Target, a DUF2294 domain-containing protein from Oscillatoriales (possibly a single domain of it): MDMPATKLTRQQLEQIFSQRIQQLYHSRVGHQPDRVSCQLFDNKLAIVLENAISRPVQLLAENDRSNLAQQVRLNVDAALKPELVQIVEDVLGVEALDLLTDTSIETGRTGIIAVLAVAPTDRDTTFVPPVKLETVSADGDR

Starting binder, a 114-residue nanobody (VHH): DVQLQESGGGLVQAGGSLRLSCAASGSISSFYNSGWWRQAPGKEREFVARIFMSGKTRLADSVKGRFTISIDSAENTLALQMNRLKPEDTAVYYCFANSDDSYWGQGTQVTVSS

Modelled complex:
Amino acid sequence: MDMPATKLTRQQLEQIFSQRIQQLYHSRVGHQPDRVSCQLFDNKLAIVLENAISRPVQLLAENDRSNLAQQVRLNVDAALKPELVQIVEDVLGVEALDLLTDTSIETGRTGIIAVLAVAPTDRDTTFVPPVKLETVSADGDR
Amino acid sequence: DVQLQESGGGLVQAGGSLRLSCAASGSISSFYNSGWWRQAPGKEREFVARIFMSGKTRLADSVKGRFTISIDSAENTLALQMNRLKPEDTAVYYCFANSDDSYWGQGTQVTVSS
């Protein structure tokens, strides 16, 4: 009988969120944020994405089209929100009640606050269920 | 300790339906979430469906529109209704439930013949 892994560190959470968010941005926008920072506190999760602005939006802002750049950014943020909610819920195993986002074109950062139904535990909540290493261990990682 | 027991698996032709059930020894509605994973031979386990305490559901993209997850509070069971089954749905299906601890069933085989 396998017990779940020990509690996740802040750095482990950042790695998991970074992988999933970068994959989302690459697949939907064609651009990946450089770094993802996150922190749990109470029933909330804060996430900051560095270099989250795609080249088309940067080009618009650089060419005195700030209003259009903002409109594009707002619509992209809104389009990604449902999938960001799914990532938060999948990684933490708790329901997200609200997800608040804003993006600074000037600095390339996106800030995200997720409000959670309960404070998550400090255990591994990944989708991969535990596997007993009894008869079926074909790969090195289960 | 909560124990989970799956039932309802079996052999079905492509296009058919099956209903899986998961009986829990404790109150299934008290978990933060519960749901189903599956594992096909030679592949890693994959997420199928989840239901939160609030009743909000999430299904994997590969099963959206075909599968439905629900809780029957009176019978204290979690159910997975699987419609329009495909050979790719062939797998062992595992029930799970999460609170401060995670609980898993032993699995039930679903085989979809072409």

The site comprised a helical stretch of the target bearing Q86, E89 and D90, the adjoining G93–E95 loop, and a second loop running from V118 to T121. Residues are numbered sequentially along each chain, not by an antibody scheme. All structures and changes in binding were computed, and none was checked by experiment.

In the starting model, the binder's CDR2 met the target's acidic residues: R50 and R58 paired with target D90, and K56 with target E89. CDR1 touched target G93 and V118, CDR3 reached target T121, and the framework lay against target P129–V131. Each step modified the baseline, meaning the best design up to that point.

The first step was Y32->W in CDR1, where the tyrosine had packed against target V118. The modelled expectation was that this substitution strengthened binding, and it entered the baseline. The binder shifted, and W32 contacted target V94 and P120 as well as V118. The larger indole probably bridged nonpolar side chains from both target loops more fully than the tyrosine had.

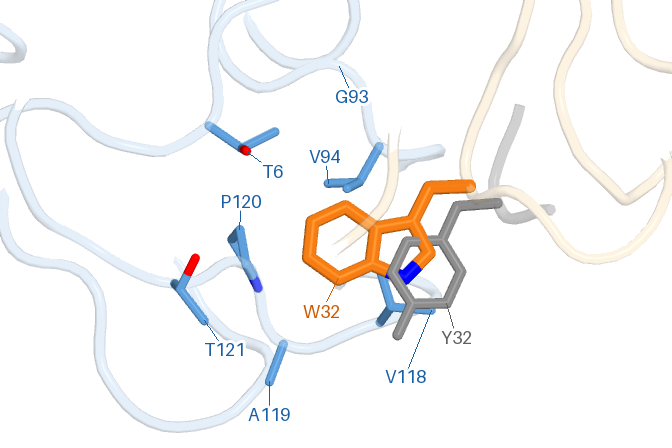
Y32->W near target V94, V118 and P120, with the old side chain in gray, the new one in orange and target residues in blue. Here and below, any dashes link polar atoms that lie close in one sampled model; the discussion ignores those that don't recur across predictions.

F52->S altered a CDR2 residue that had rested on target E89, V94 and E95. Swapping in serine was predicted to leave a much weaker binder, and the baseline was retained. The variant could not be placed on the target reliably. A small polar side chain presumably could not replace a ring that covered a valine and the aliphatic parts of two glutamates.

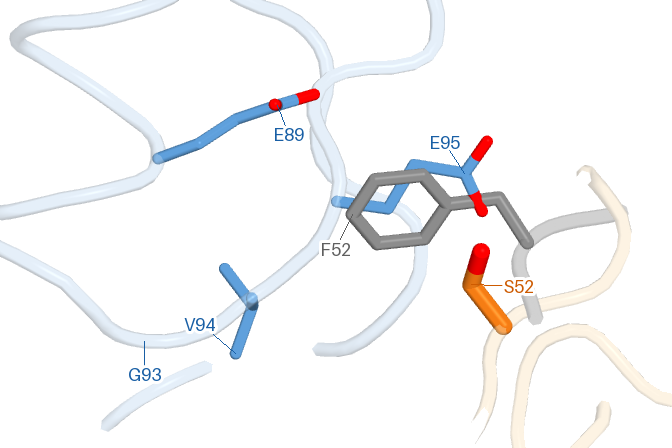
F52->S with target E89, G93, V94 and E95.

Next came S99->F in CDR3, at a serine that only grazed target T6. The prediction classed it as strongly affinity-reducing, and it was dropped. No dependable binding mode emerged. The serine's marginal contact did not explain so large a loss, although a bulky ring may have disturbed the shape of CDR3.

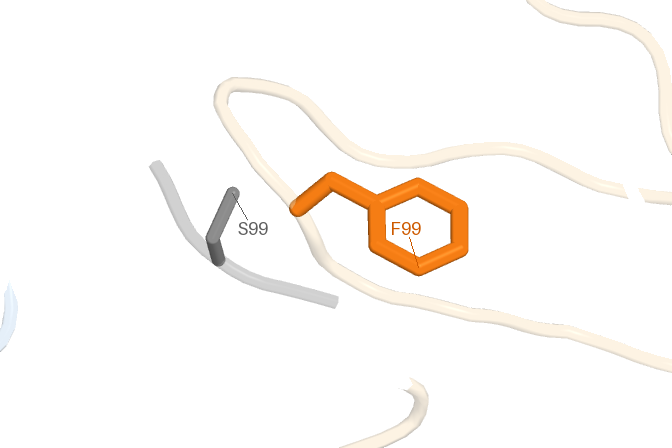
S99->F overlaid on the earlier design's pose, with no target residue near enough to be drawn.

The following step combined S54->Y/N98->L/D101->E. In CDR2, S54 had hydrogen-bonded to target E95; in CDR3, N98 had lain against target F127, and D101 had no consistent partner. Incorporating the three was predicted to reduce affinity, so the baseline stood. In a shifted pose, Y54 touched target A117 in place of the bond to E95, L98 contacted target G93 and F127, and E101 remained unengaged. The lost hydrogen bond may have outweighed the added packing, but the substitutions could not be judged separately.

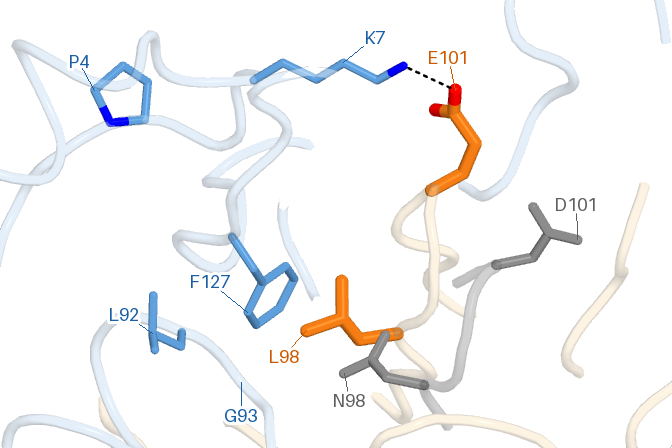
N98->L and D101->E with target P4, K7, L92, G93 and F127.

S54->N/R58->S/S102->D changed two CDR2 positions and one in CDR3. Binder S54 had bonded to target E95, R58 had packed on target Q86 and formed a salt bridge with D90, and S102 had brushed target T125 and F127. The set was computed to fall far below the baseline and was discarded. Its placement on the target was uncertain. Removing a positive charge and adding a negative one plausibly suited this acidic site poorly, though no single substitution could be blamed.

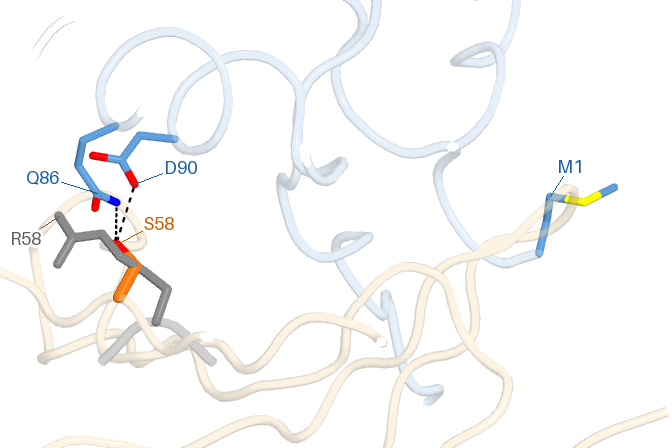
R58->S with target M1, Q86 and D90.

D100->L replaced a CDR3 aspartate that made only slight contact with target T121. The modelling suggested that binding was greatly weakened, and D100 was kept. The variant had no well-defined pose, and the light original contact offered little explanation. The carboxylate may have supported the loop's conformation or suited polar surroundings in a way that leucine could not.

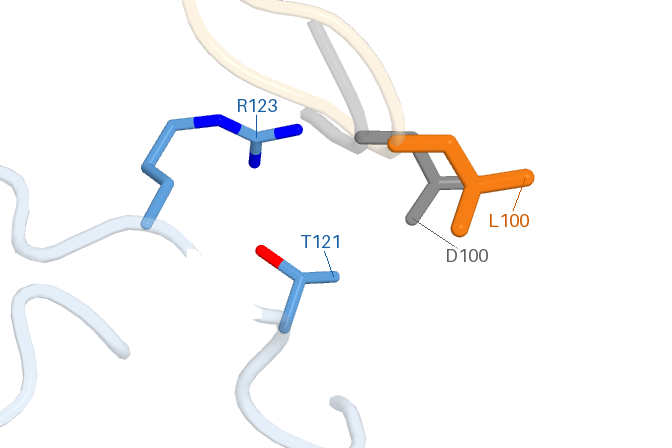
D100->L with target T121 and R123.

K56->G removed a CDR2 side chain that had formed a salt bridge with target E89 and lain along E95. With glycine swapped in, the nanobody was expected to be a far weaker binder, and the baseline was unchanged. No convincing complex was obtained. Lysine probably supplied both a complementary charge and a long aliphatic surface, whereas glycine offered neither and could also have loosened the loop.

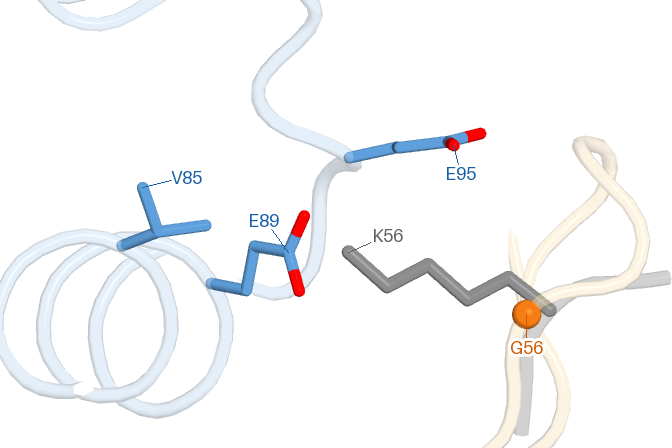
K56->G overlaid on the earlier design's pose, with target V85, E89 and E95.

R58->A shortened the CDR2 arginine that had packed on target Q86 and paired with D90. Its computed classification was strongly affinity-reducing, so the arginine stayed. The model could not settle on a pose. Made alone, this substitution indicated that the arginine's reach and charge mattered even with binder R50 still present, and that its loss could have sufficed to explain the earlier result with R58->S.

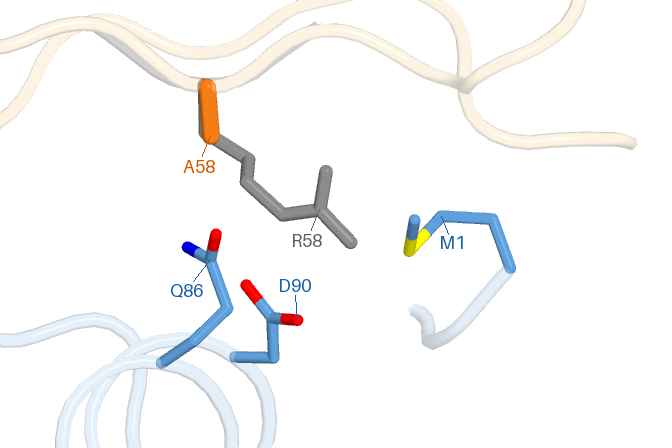
R58->A overlaid on the earlier design's pose, with target M1, Q86 and D90.

N33->Q lengthened a CDR1 side chain that had hydrogen-bonded to the backbone of target G93. Incorporating glutamine was predicted to boost affinity, and it joined W32 in the baseline. The pose moved, and Q33 packed against target G93 without the former hydrogen bond. The contacts alone did not account for the gain; the extra methylene may have let the binder seat more favorably while retaining an amide at this position.

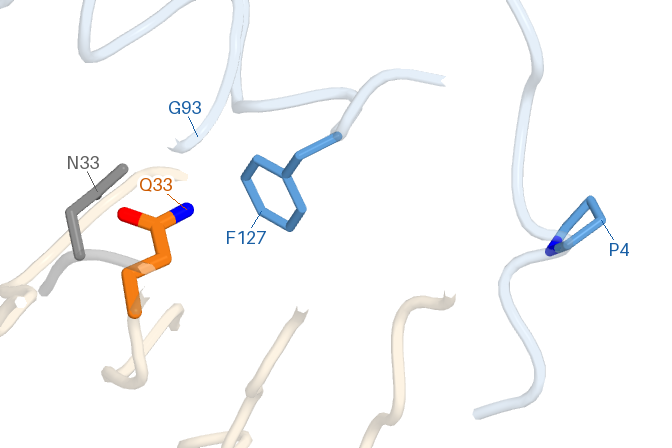
N33->Q with target P4, G93 and F127.

F52->Y added a hydroxyl to the CDR2 ring that sat on target E89, V94 and E95. Against the baseline, the variant was predicted to underperform by a wide margin, and it was set aside. It yielded no trustworthy pose. Together with the serine result, this suggested a close requirement for phenylalanine: a smaller residue lost the packing, while a hydroxyl on the ring may have been crowded or buried without a partner.

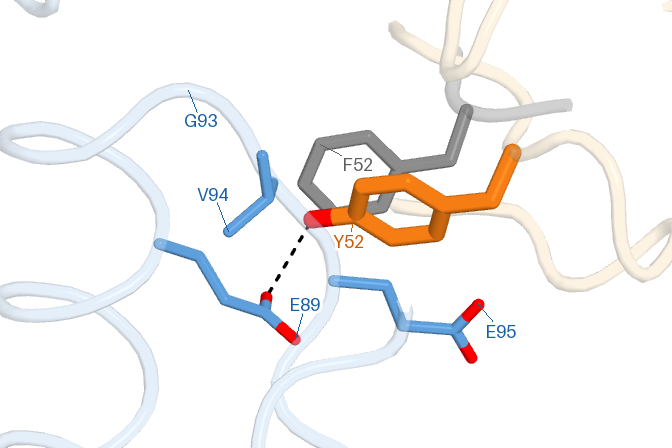
F52->Y with target E89, G93, V94 and E95.

F52->R/R58->L/F96->R involved the same ring, the arginine paired with target D90, and a CDR3 phenylalanine that had packed on target F127. The computed expectation was much weaker binding, and none of the three was kept. The binder's position could not be established. Two aromatic side chains and a salt-bridging residue were lost together, so the causes were inseparable, but placing arginines elsewhere evidently did not compensate.

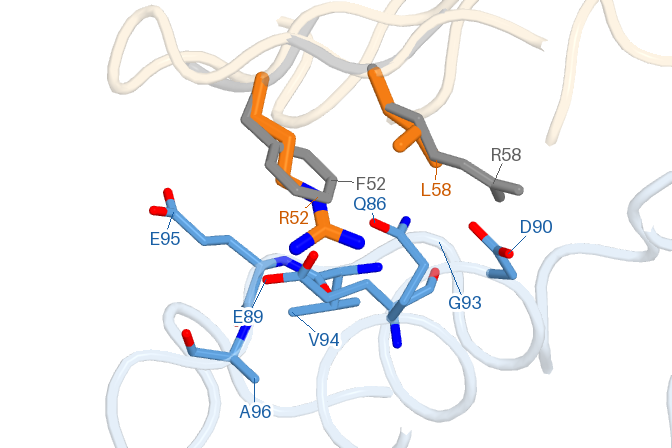
F52->R and R58->L overlaid on the earlier design's pose, with target Q86, E89, D90, V94 and E95.

In the step F52->P/S54->G/F96->Y, the original residues had contacted target E89, V94 and E95 (binder F52), E95 (binder S54) and F127 (binder F96). Swapping in this set was predicted to give a far poorer binder, leaving the baseline in place. Again no reliable pose was found. Proline and glycine so close together could have reshaped CDR2 besides removing its ring and hydroxyl, and the effect of Y96 could not be isolated.

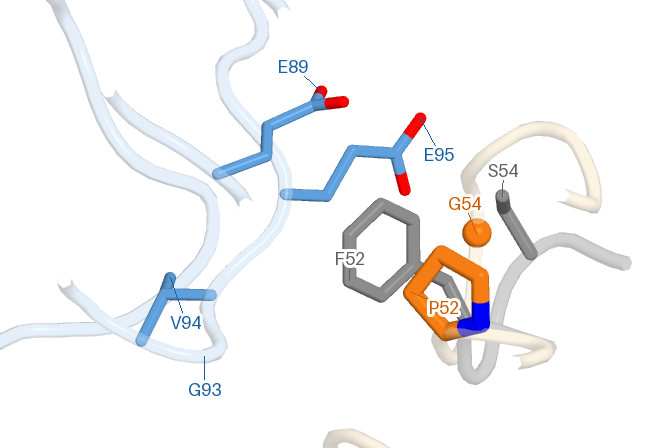
F52->P and S54->G overlaid on the earlier design's pose, with target E89, G93, V94 and E95.

F96->I changed only the CDR3 ring that lay against target F127. It was classed by prediction as strongly affinity-reducing and was not carried forward. I96 still touched target F127, but the binder shifted. Binder W32 lost target P120 while gaining G93 and T125, and Q33 formed a hydrogen bond to the target G93 backbone. These added contacts did not explain the decline. A flat ring at position 96 may have supported the binder's orientation better than a branched aliphatic side chain.

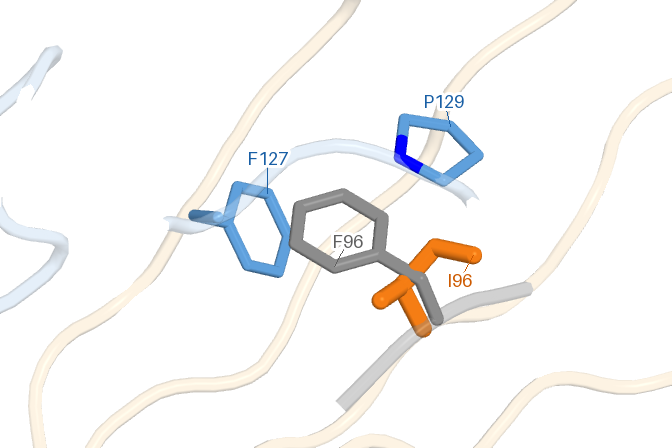
F96->I with target F127 and P129.

S34->T/N98->F/S99->N spanned CDR1 and CDR3. Neither serine had a persistent target contact in the baseline, whereas N98 had hydrogen-bonded to the backbone of target G93 and packed on F127. Incorporating the set was predicted to raise affinity, and all three substitutions were adopted.

In the resulting shifted pose, F98 packed on target P4, T6 and G93, while T34 and N99 made no lasting contact. Binder Q33 exchanged its packing on target G93 for a hydrogen bond to that residue's backbone, and framework W37 and F47 gained contacts with target D2 and M1, respectively. Engagement of the target's N-terminal segment was a plausible source of the gain, but F98 was never tested alone, and the other two substitutions may have helped shape the loops.

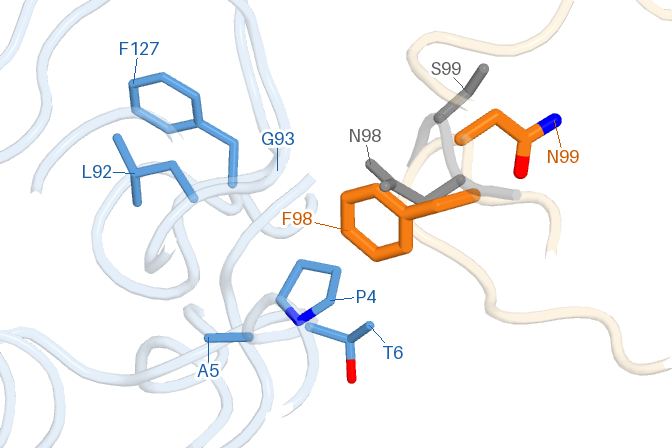
N98->F and S99->N with target P4, T6, L92, G93 and F127.

S30->D introduced a charge at a CDR1 position that had no regular contact with the target. The variant was computed to roughly match the baseline, which was retained. D30 likewise found no partner, and probably lay too far from the interface for its charge to matter.

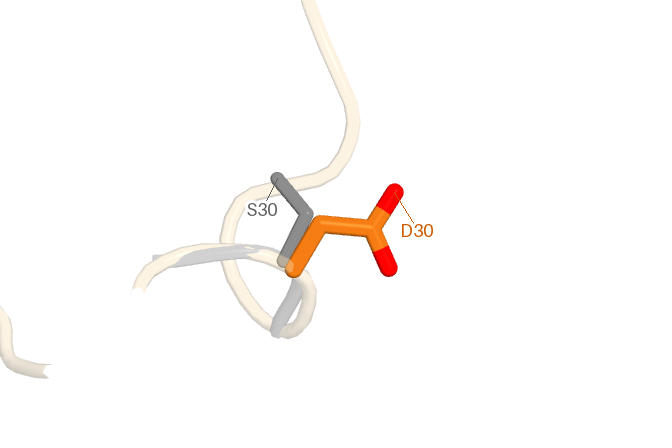
S30->D, with no target residue near enough to be drawn.

F52->L/F96->L/D101->N was then applied. Binder F52 had packed on target E89, V94 and E95, F96 by now rested on target P4, and D101 had acquired a salt bridge with target K7. The modelling indicated that the set weakened binding substantially, and it was rejected.

L52 kept only target E95, L96 still touched target P4, and N101 made a hydrogen bond to target K7 in place of the ion pair. Elsewhere, binder Q33 lost its bond to target G93, R50 its salt bridge with target D90, and K56 its packing on target E95. Poorer coverage by L52 may have loosened the neighboring contacts, in keeping with the other variants at that position, although all three substitutions could have contributed.

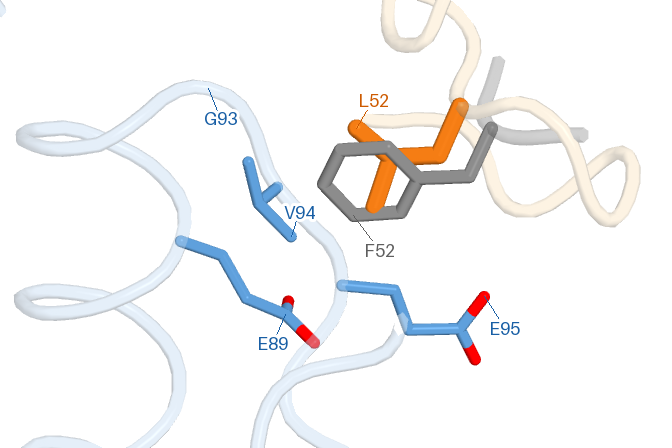
F52->L with target E89, G93, V94 and E95.

The best design overall carried Y32->W/N33->Q/S34->T/N98->F/S99->N. It was predicted to bind far better than the starting nanobody, and its interface was modelled with confidence.

Final binder: DVQLQESGGGLVQAGGSLRLSCAASGSISSFWQTGWWRQAPGKEREFVARIFMSGKTRLADSVKGRFTISIDSAENTLALQMNRLKPEDTAVYYCFAFNDDSYWGQGTQVTVSS

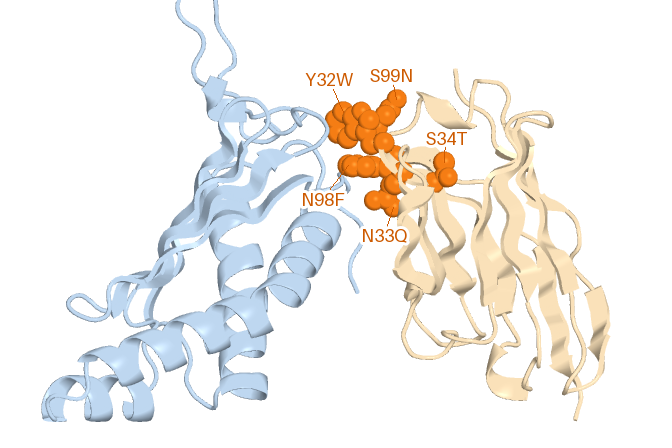
The whole final complex, with the target in pale blue, the binder in pale orange and the side chains that differ from the start as orange spheres.

For this target, the predictions favored an intact, positively charged CDR2. Binder R50, K56 and R58 paired with target E89 and D90, S54 hydrogen-bonded to target E95, and F52 covered target E89, V94 and E95. In CDR1, they favored a large aromatic at position 32 to span target V94, V118 and P120, and glutamine at 33 beside the target G93 backbone. In CDR3, the preferred design placed phenylalanines at 96 and 98 against target P4, with framework W37, F47 and W104 on target M1–M3. It also kept aspartates at 100 and 101, which hydrogen-bonded to target T121 and paired with target K7, respectively.

The predictions argued against shortening binder K56 or R58, replacing F52 even with tyrosine, exchanging F96 for isoleucine, or placing phenylalanine at 99 or leucine at 100. Support for S54, F98 and D101 was less direct, since those positions were varied only in combination.